The binder covers a largely helical surface of the bacteriocin immunity protein from Leuconostoc fallax, where leucines and isoleucines lie alongside histidines and other polar residues. It is a nanobody (VHH) of 119 residues, and the target sequence may represent one domain of the protein.

Target sequence: MKNKRMDAVLEAFNNAYNDPAAMAFPGIADILTKYQPKMNHTAINRSVISALGHDLHIYALLNLGKTSETVNTLIVALGRSWDQDNFAKGISLTLF

Starting nanobody sequence: QVKLQESGGGLVQPGGSLRLSCASSVPYWRYQVAGWYRQAPGKQRELVAGIPEPDLRYYADSVKGRFTISRDDAKNTVFLQMNSLTTEDTAVYYCNAVKIKQLRVNTYWGQGTQVTVSS

Here is the predicted structure of the unmutated complex.
């Protein structure tokens, strides 16, 4: 498992979970509360990240991406964007 | 400018099939989510099918088993194969894509394509 991705997801998750603006969206609050027990270095794994990403990307699809800045940051950290794949392949982020 | 262009709508009899296409002026992997919505006269726009992640598909309950969404990255195109159509599927179909960044969300729509299911 890639430690840098897990660290980024954990940080972004904690920022969203502790953000009153994010938690004011009931669908977001339900999703984040569901995964909170697994959001630590001991419990986090690829399956947990995938499931959280699934739920938040479906939320974004249903709501046209309208959330808070902290949730946007978490969605970006969870996404399989071309930028994330290129970084994993050793391509510098400065190429974008 | 990001542009989404729909094609493939038309008139079809109940039980028939249509395939909608949505060509994007940029590669689809640049979006976080993409999908198809529809709006029938006098009704609210509703999600029909989407691609919430590259390898994941989402369908509204009303279309499961009849519609298939797919993506051809080489052609920058998303498709909606619609089978076993009924009059309830009559609507303007819109493709949509959303690019999410930390500080902004950009939402892109096509112009819409009419699908009419009628005897």
């Amino acid at each position: 498992m890639k430690n840098k991705r897990m660290d980024a997801v954990l940080e972004a998750f904690n920022n969203a979970y502790n953000d009153p603006a994010a938690m004011a969206f009931p669908g977001i609050a339900d999703i984040l509360t569901k995964y909170q027990p697994k959001m630590n270095h001991t419990a986090i794994n690829r399956s947990v990240i995938s499931a959280l990403g699934h739920d938040l990307h479906i939320y974004a699809l249903l709501n046209l991406g309208k959330t808070s800045e902290t949730v946007n940051t978490l969605i970006v950290a969870l996404g399989r964007s071309w930028d994330q794949d290129n970084f994993a392949k050793g391509i510098s982020l400065t190429l974008f | 400018q990001v542009k989404l262009q729909e094609s493939g709508g038309g008139l079809v009899q109940p039980g028939g099939s249509l395939r909608l296409s949505c060509a994007s002026s940029v590669p689809y992997w640049r979006y976080q989510v993409a999908g198809w919505y529809r709006q029938a006269p006098g009704k609210q726009r509703e999600l029909v099918a989407g691609i919430p992640e590259p390898d994941l598909r989402y369908y509204a309950d009303s279309v499961k088993g009849r519609f298939t969404i797919s993506r051809d990255d080489a052609k920058n195109t998303v498709f909606l194969q619609m089978n076993s159509l009924t009059t309830e599927d009559t609507a303007v179909y819109y493709c949509n894509a959303v690019k999410i960044k930390q500080l902004r969300v950009n939402t892109y729509w096509g112009q819409g394509t009419q699908v009419t299911v009628s005897s």

Residues are numbered sequentially along each chain, not by an antibody scheme. All structures and outcomes here are computed predictions, and none is an experimental measurement.

At the start, the nanobody's CDR1 and CDR2 meet the target helix running from His54 to Leu62, framework residues lie against target Leu61, Leu62 and Leu64, and CDR3 reaches from that leucine patch to a neighbouring helix. Each candidate makes one change to the incumbent, the best design so far, and is compared with it.

If P52L is introduced, the predicted verdict for binding is severe impairment. The binder's Pro52, in CDR2, rests against target His57 and Ile58, and with leucine there the complex cannot be modelled reliably. Proline is compact and restrains the backbone, so a longer, more flexible residue may both crowd the helix and loosen the loop.

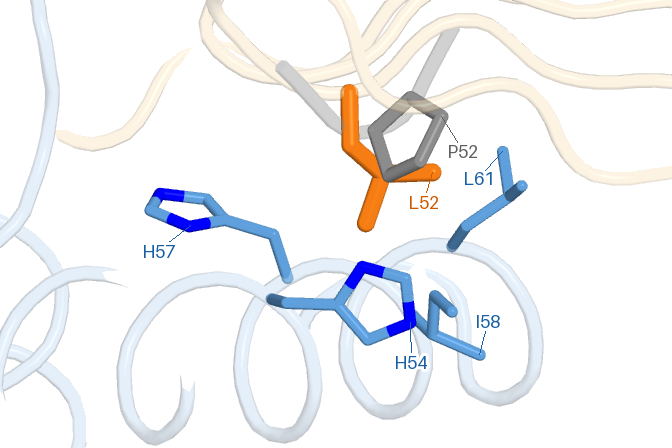
P52L laid onto the incumbent's pose near target His54, His57, Ile58 and Leu61, with the old side chain in gray, the new one in orange and target residues in blue. Dashes in these pictures mark polar contacts in a single prediction; the text counts only contacts that most of the models share.

The Y58V variant is set against the incumbent, and its predicted binding is far inferior. The binder's Tyr58, also in CDR2, spreads its ring over target Ile58, Leu61 and Leu62. The valine variant has no dependable placement on the target. Valine is hydrophobic too, but is probably too short to cover this patch.

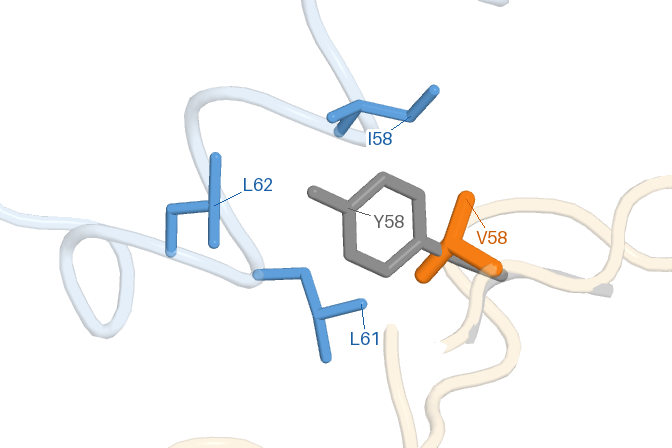
Y58V laid onto the incumbent's pose, with target Ile58, Leu61 and Leu62.

After V33A, the binder shows a large loss in predicted affinity. Its Val33, in CDR1, nestles among target His57, Ala60 and Leu61, and the alanine variant yields no trustworthy complex. Removing the methyl branches plausibly leaves a gap against the helix.

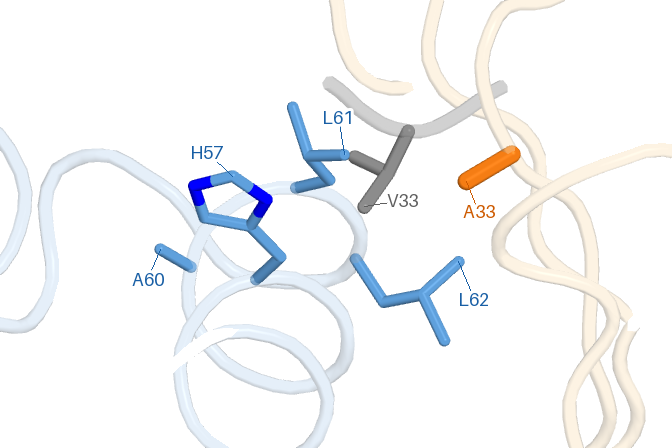
V33A with target His57, Ala60, Leu61 and Leu62.

With Y58F, binding is predicted to be severely impaired. Phenylalanine keeps the ring that the binder lays over target Ile58, Leu61 and Leu62, yet the variant's position on the target is uncertain. The hydroxyl seems to matter as well, although it makes no identified hydrogen bond to the target and the contacts do not explain its role.

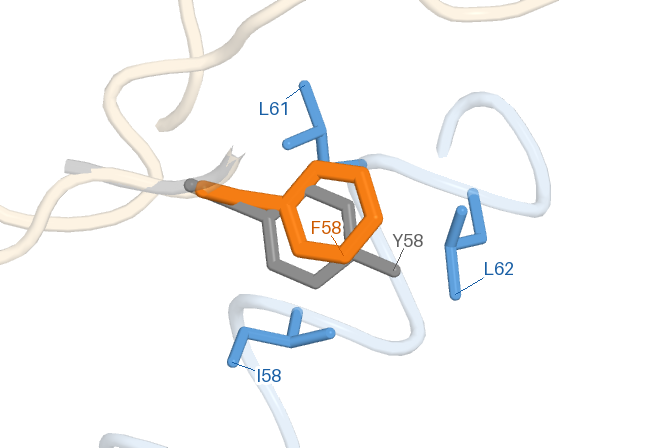
Y58F laid onto the incumbent's pose, with target Ile58, Leu61 and Leu62.

Set against the incumbent, W29F is far inferior in modelled binding. The binder's Trp29, in CDR1, leans on target Trp82, while the phenylalanine variant finds no convincing arrangement. The broader indole ring may supply reach or surface that a smaller aromatic cannot.

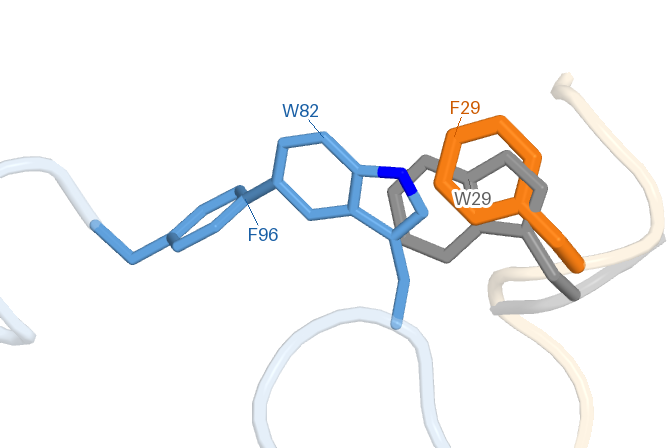
W29F laid onto the incumbent's pose, with target Trp82 and Phe96.

After V105L, the binder shows a loss in predicted affinity. Its Val105, in CDR3, sits against target Gly65, and no reliable complex emerges with leucine. Glycine lets a partner come right up to the backbone, so there may be little room for a longer side chain.

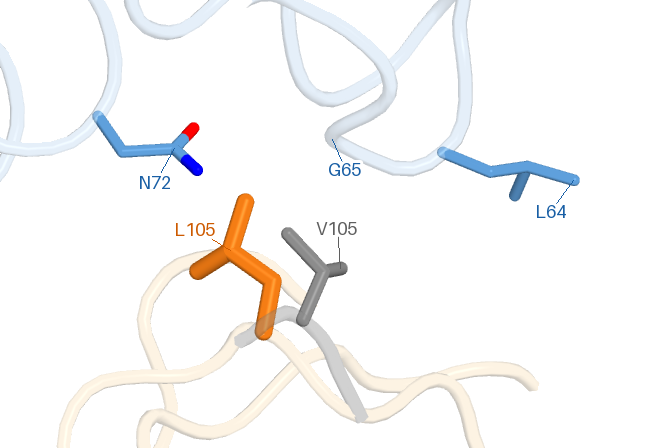
V105L laid onto the incumbent's pose, with target Leu64, Gly65 and Asn72.

If D55Q is introduced, the computed verdict is severe impairment of binding. The binder's Asp55, in CDR2, has no consistent contact with the target, yet the glutamine variant cannot be placed with confidence. The contacts offer no explanation for so large an effect.

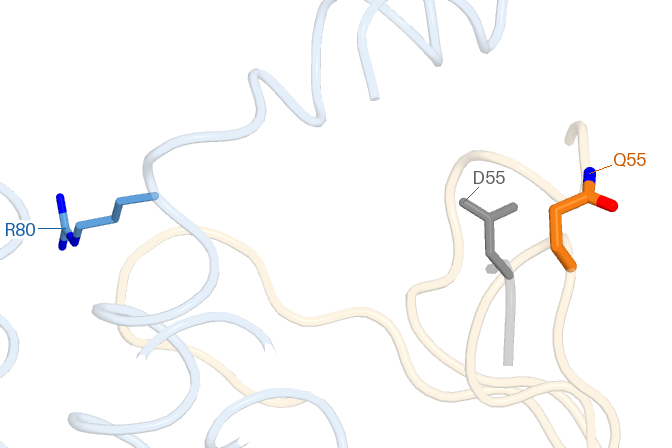
D55Q with target Arg80.

The Q102N variant is predicted to bind far less well than the incumbent. The binder's Gln102, in CDR3, only grazes target Val76, and shortening it by a methylene leaves the complex poorly defined. So faint a contact hardly accounts for the result, and an effect on the loop's own shape is possible.

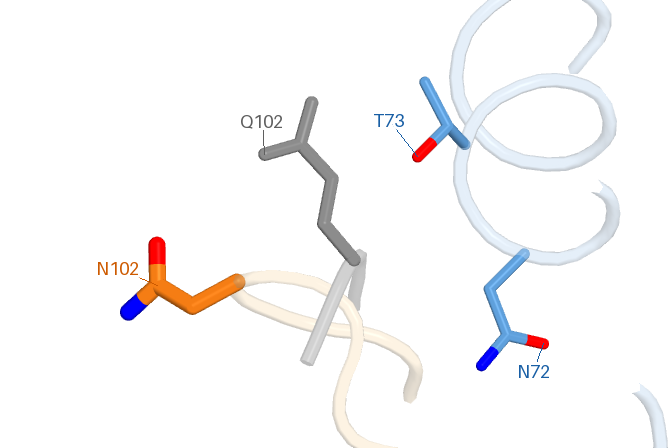
Q102N laid onto the incumbent's pose, with target Asn72 and Thr73.

After V98L, the binder shows a large gain in predicted affinity. Its Val98, in CDR3, touches target Leu64; leucine keeps that contact and extends to target Ala60. The longer hydrophobic side chain appears to fill space beside the small alanine, with no polar group to bury. V98L is carried forward in the new incumbent.

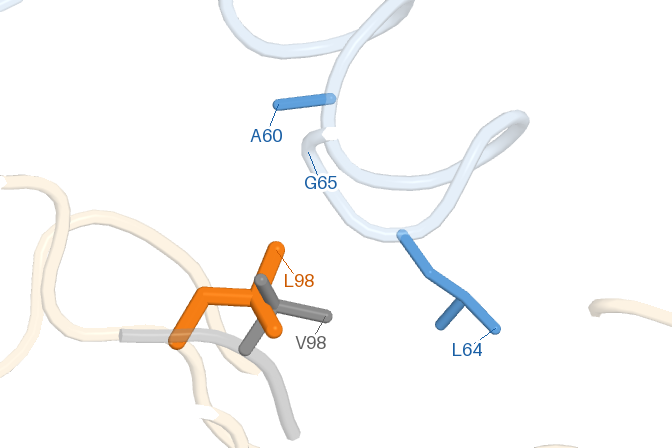
V98L with target Ala60, Leu64 and Gly65.

If V33E is introduced, binding is expected to be impaired. The binder's glutamate keeps valine's contacts with target His57 and Leu61 and adds a hydrogen bond to His57. The nanobody settles differently, bringing its Leu98 against target Leu61 and Gly65. These additions do not yield a better design, perhaps because partly burying a carboxylate beside a leucine costs more than the hydrogen bond returns.

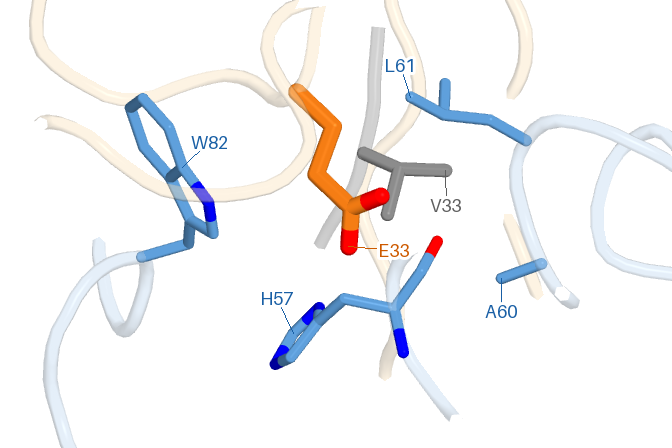
V33E with target His57, Ala60, Leu61 and Trp82.

The Q32E variant is about indistinguishable from the incumbent in predicted binding. The binder's Gln32, in CDR1, makes no lasting contact here, and glutamate merely brushes target His57 and Ile75. The new charge seems too peripheral to matter, and the incumbent keeps glutamine.

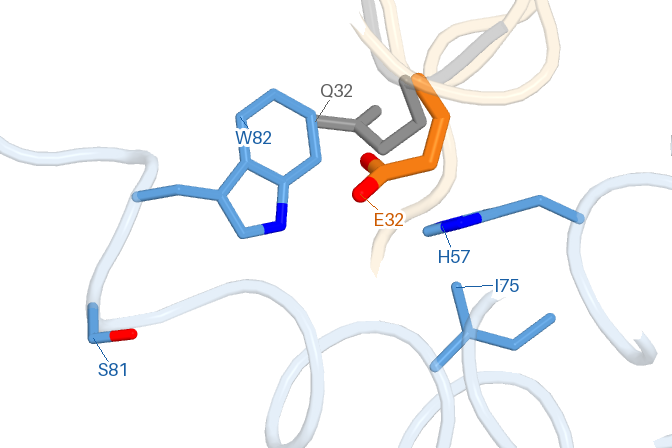
Q32E with target His57, Ile75, Ser81 and Trp82.

After L103G, the binder shows a gain in predicted affinity. In the incumbent, Leu103 of CDR3 makes only glancing contact with target Glu69. With glycine, the backbone at this position hydrogen-bonds to target Asn72, the nanobody repositions, and its Ile100 comes to rest on target Val76. Shedding a little-used side chain and freeing the backbone probably lets the loop fit this helix more closely. The incumbent now carries V98L + L103G.

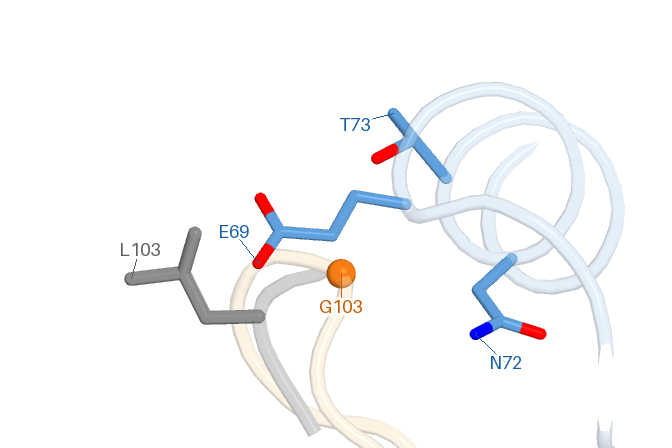
L103G with target Glu69, Asn72 and Thr73.

If V33A is introduced into this incumbent, the predicted verdict is severe impairment. Of the binder valine's partners, target His57, Ala60 and Leu61, alanine retains only Leu61. The nanobody moves, and its Glu53 loses a hydrogen bond to target His54. Binder Trp29 gains contact with target Trp82 and Asp83, but binder Asp55 approaches the similarly charged target Asp85. Together with the earlier changes at position 33, this suggests that the site needs both valine's bulk and its nonpolar character.

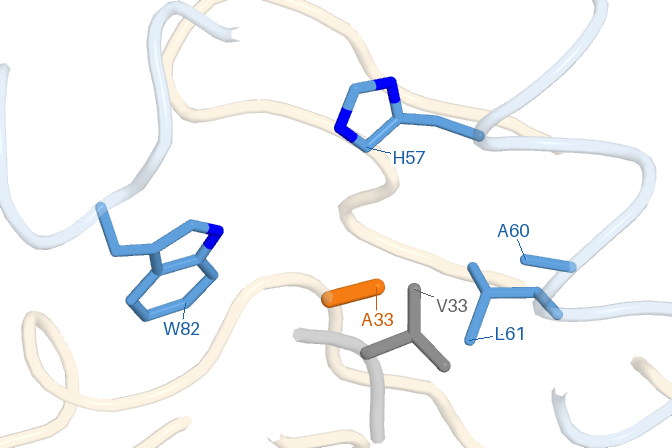
V33A with target His57, Ala60, Leu61 and Trp82.

Set against the incumbent, D55G is roughly indistinguishable in modelled binding. The binder's Asp55 now skims target Trp82 and Asn86, whereas glycine makes no persistent contact. Those light touches appear dispensable, and the change is not kept.

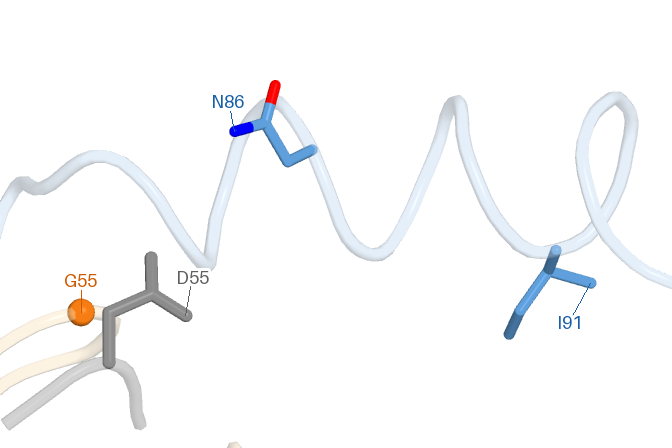
D55G with target Asn86 and Ile91.

After A34M, the binder shows a loss in predicted affinity. Alanine and methionine alike scarcely reach target Leu61 from this CDR1 position, but the binder's seating changes. Its Gln102 meets target Thr73, while its Ile100 leaves target Val76 and its Gly103 loses the hydrogen bond to target Asn72. The extra bulk may act within the nanobody, disturbing how CDR3 is presented.

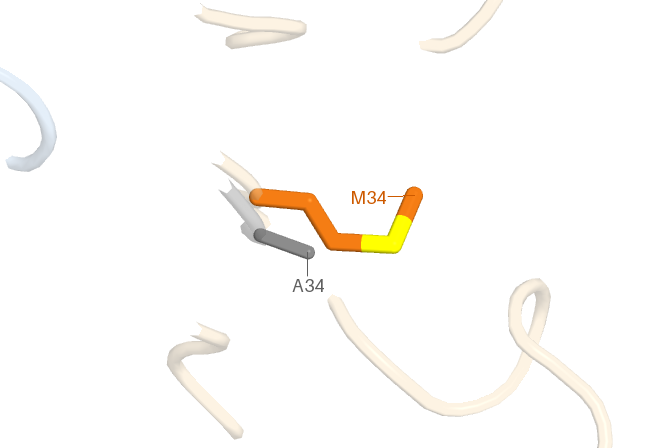
A34M, with no target residue close enough to be drawn.

If L56T is introduced, the computed verdict for binding is impairment. Threonine, like the binder's CDR2 leucine, lies against target His54. The nanobody shifts so that its Pro52 also touches His54 and forms a backbone hydrogen bond to target His57. Meanwhile CDR3 gives up the Ile100 contact with target Val76 and the Gly103 bond to target Asn72. The shorter side chain may draw CDR2 inward at the expense of CDR3.

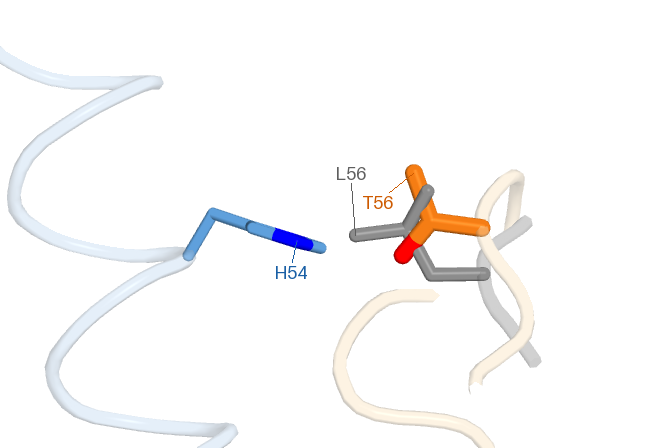
L56T with target His54.

The G50L variant is set against the incumbent, and its predicted binding is far inferior. The binder's Gly50, in CDR2, is just within reach of target Leu61, and leucine leaves no credible model of the complex. Binder Val33, Leu47 and Pro52 already surround that target residue, so an added side chain probably has nowhere to go.

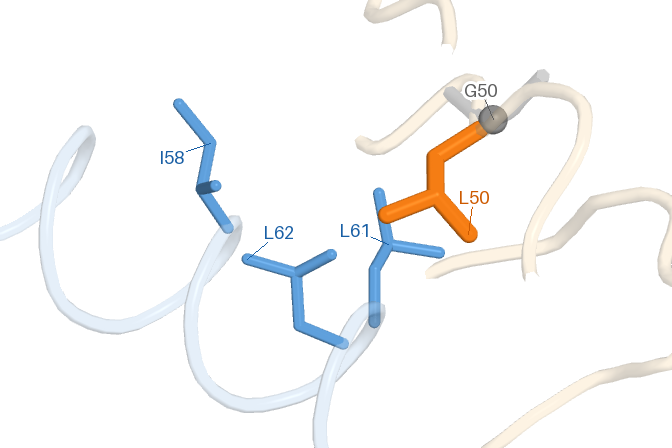
G50L laid onto the incumbent's pose, with target Ile58, Leu61 and Leu62.

After A34Y, the binder shows a loss in expected affinity. Tyrosine makes no more than alanine's marginal contact with target Leu61. As with methionine, the nanobody is displaced, gaining the contact of its Gln102 with target Thr73 and losing those of its Ile100 and Gly103 with target Val76 and Asn72. Binder Val33 also parts from target His57. Both substitutions suggest that bulk at position 34 upsets the fit indirectly.

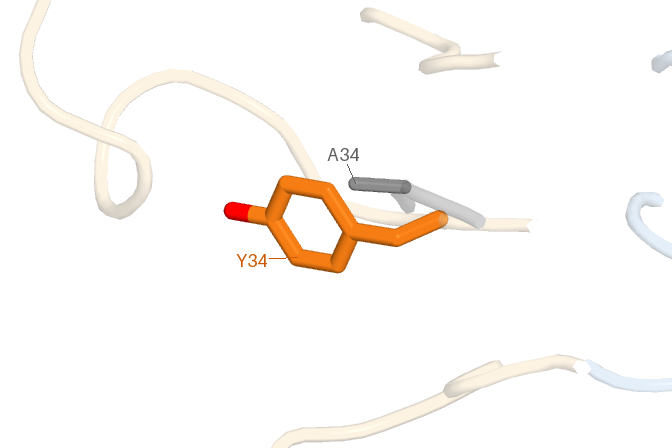
A34Y, with no target residue close enough to be drawn.

If D55T is introduced, the predicted verdict for binding is essentially no change. Threonine gives up the binder aspartate's faint contacts with target Trp82 and Asn86 and makes no steady ones of its own, so the incumbent stands. Like glycine, it suggests that the charge is unnecessary in this design. The poor result with glutamine, obtained on the starting design, remains unexplained.

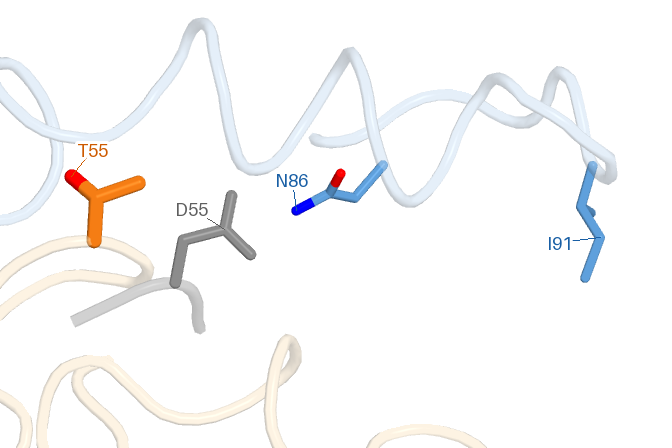
D55T with target Asn86 and Ile91.

The best design overall is V98L + L103G. It is predicted to bind far better than the starting nanobody, and its modelled interface carries moderate confidence.

Final nanobody sequence: QVKLQESGGGLVQPGGSLRLSCASSVPYWRYQVAGWYRQAPGKQRELVAGIPEPDLRYYADSVKGRFTISRDDAKNTVFLQMNSLTTEDTAVYYCNALKIKQGRVNTYWGQGTQVTVSS

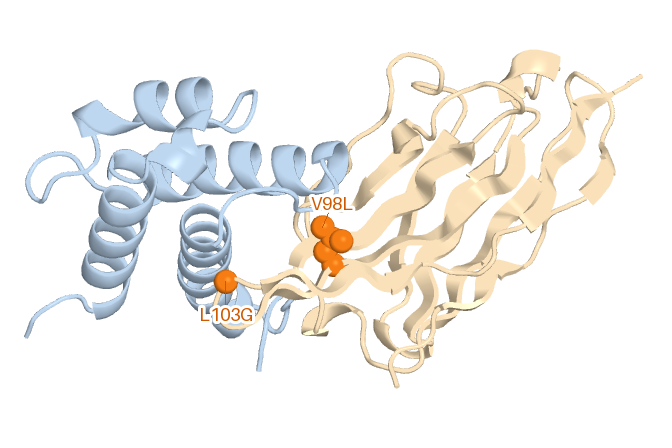
The whole final complex, with the target in pale blue, the binder in pale orange and the side chains that differ from the start as orange spheres.

The predictions favor a binder that closely covers the target's hydrophobic patch of Ile58, Ala60, Leu61, Leu62 and Leu64. On the binder, that means a branched nonpolar valine at 33, proline at 52, tyrosine complete with its hydroxyl at 58, and a leucine at 98 long enough to reach both target Ala60 and Leu64. Framework Tyr37, Leu47 and Trp109 complete the cover, with Tyr37 hydrogen-bonding to the backbone of target Leu61, though these positions are untested.

Around that patch, binder Glu53, also untested, hydrogen-bonds to target His54 and His57, and leucine is preferred to threonine at binder position 56. In CDR3, the models favor glycine at 103, whose backbone bonds to target Asn72, with Ile100 lying across target Asn72, Ile75 and Val76. Binder Trp29, which ends up against target Phe96, and Gln102 are worth keeping on the evidence of one substitution each in the starting design.

The predictions argue against added bulk at binder positions 34, 50 and 105, and against shrinking or charging position 33. Glutamate at 32 and glycine or threonine at 55 are tolerated without evident benefit, while glutamine at 55 warrants caution. A new hydrogen bond is not enough by itself: the favored changes improve the fit while preserving the hydrophobic cover already in place.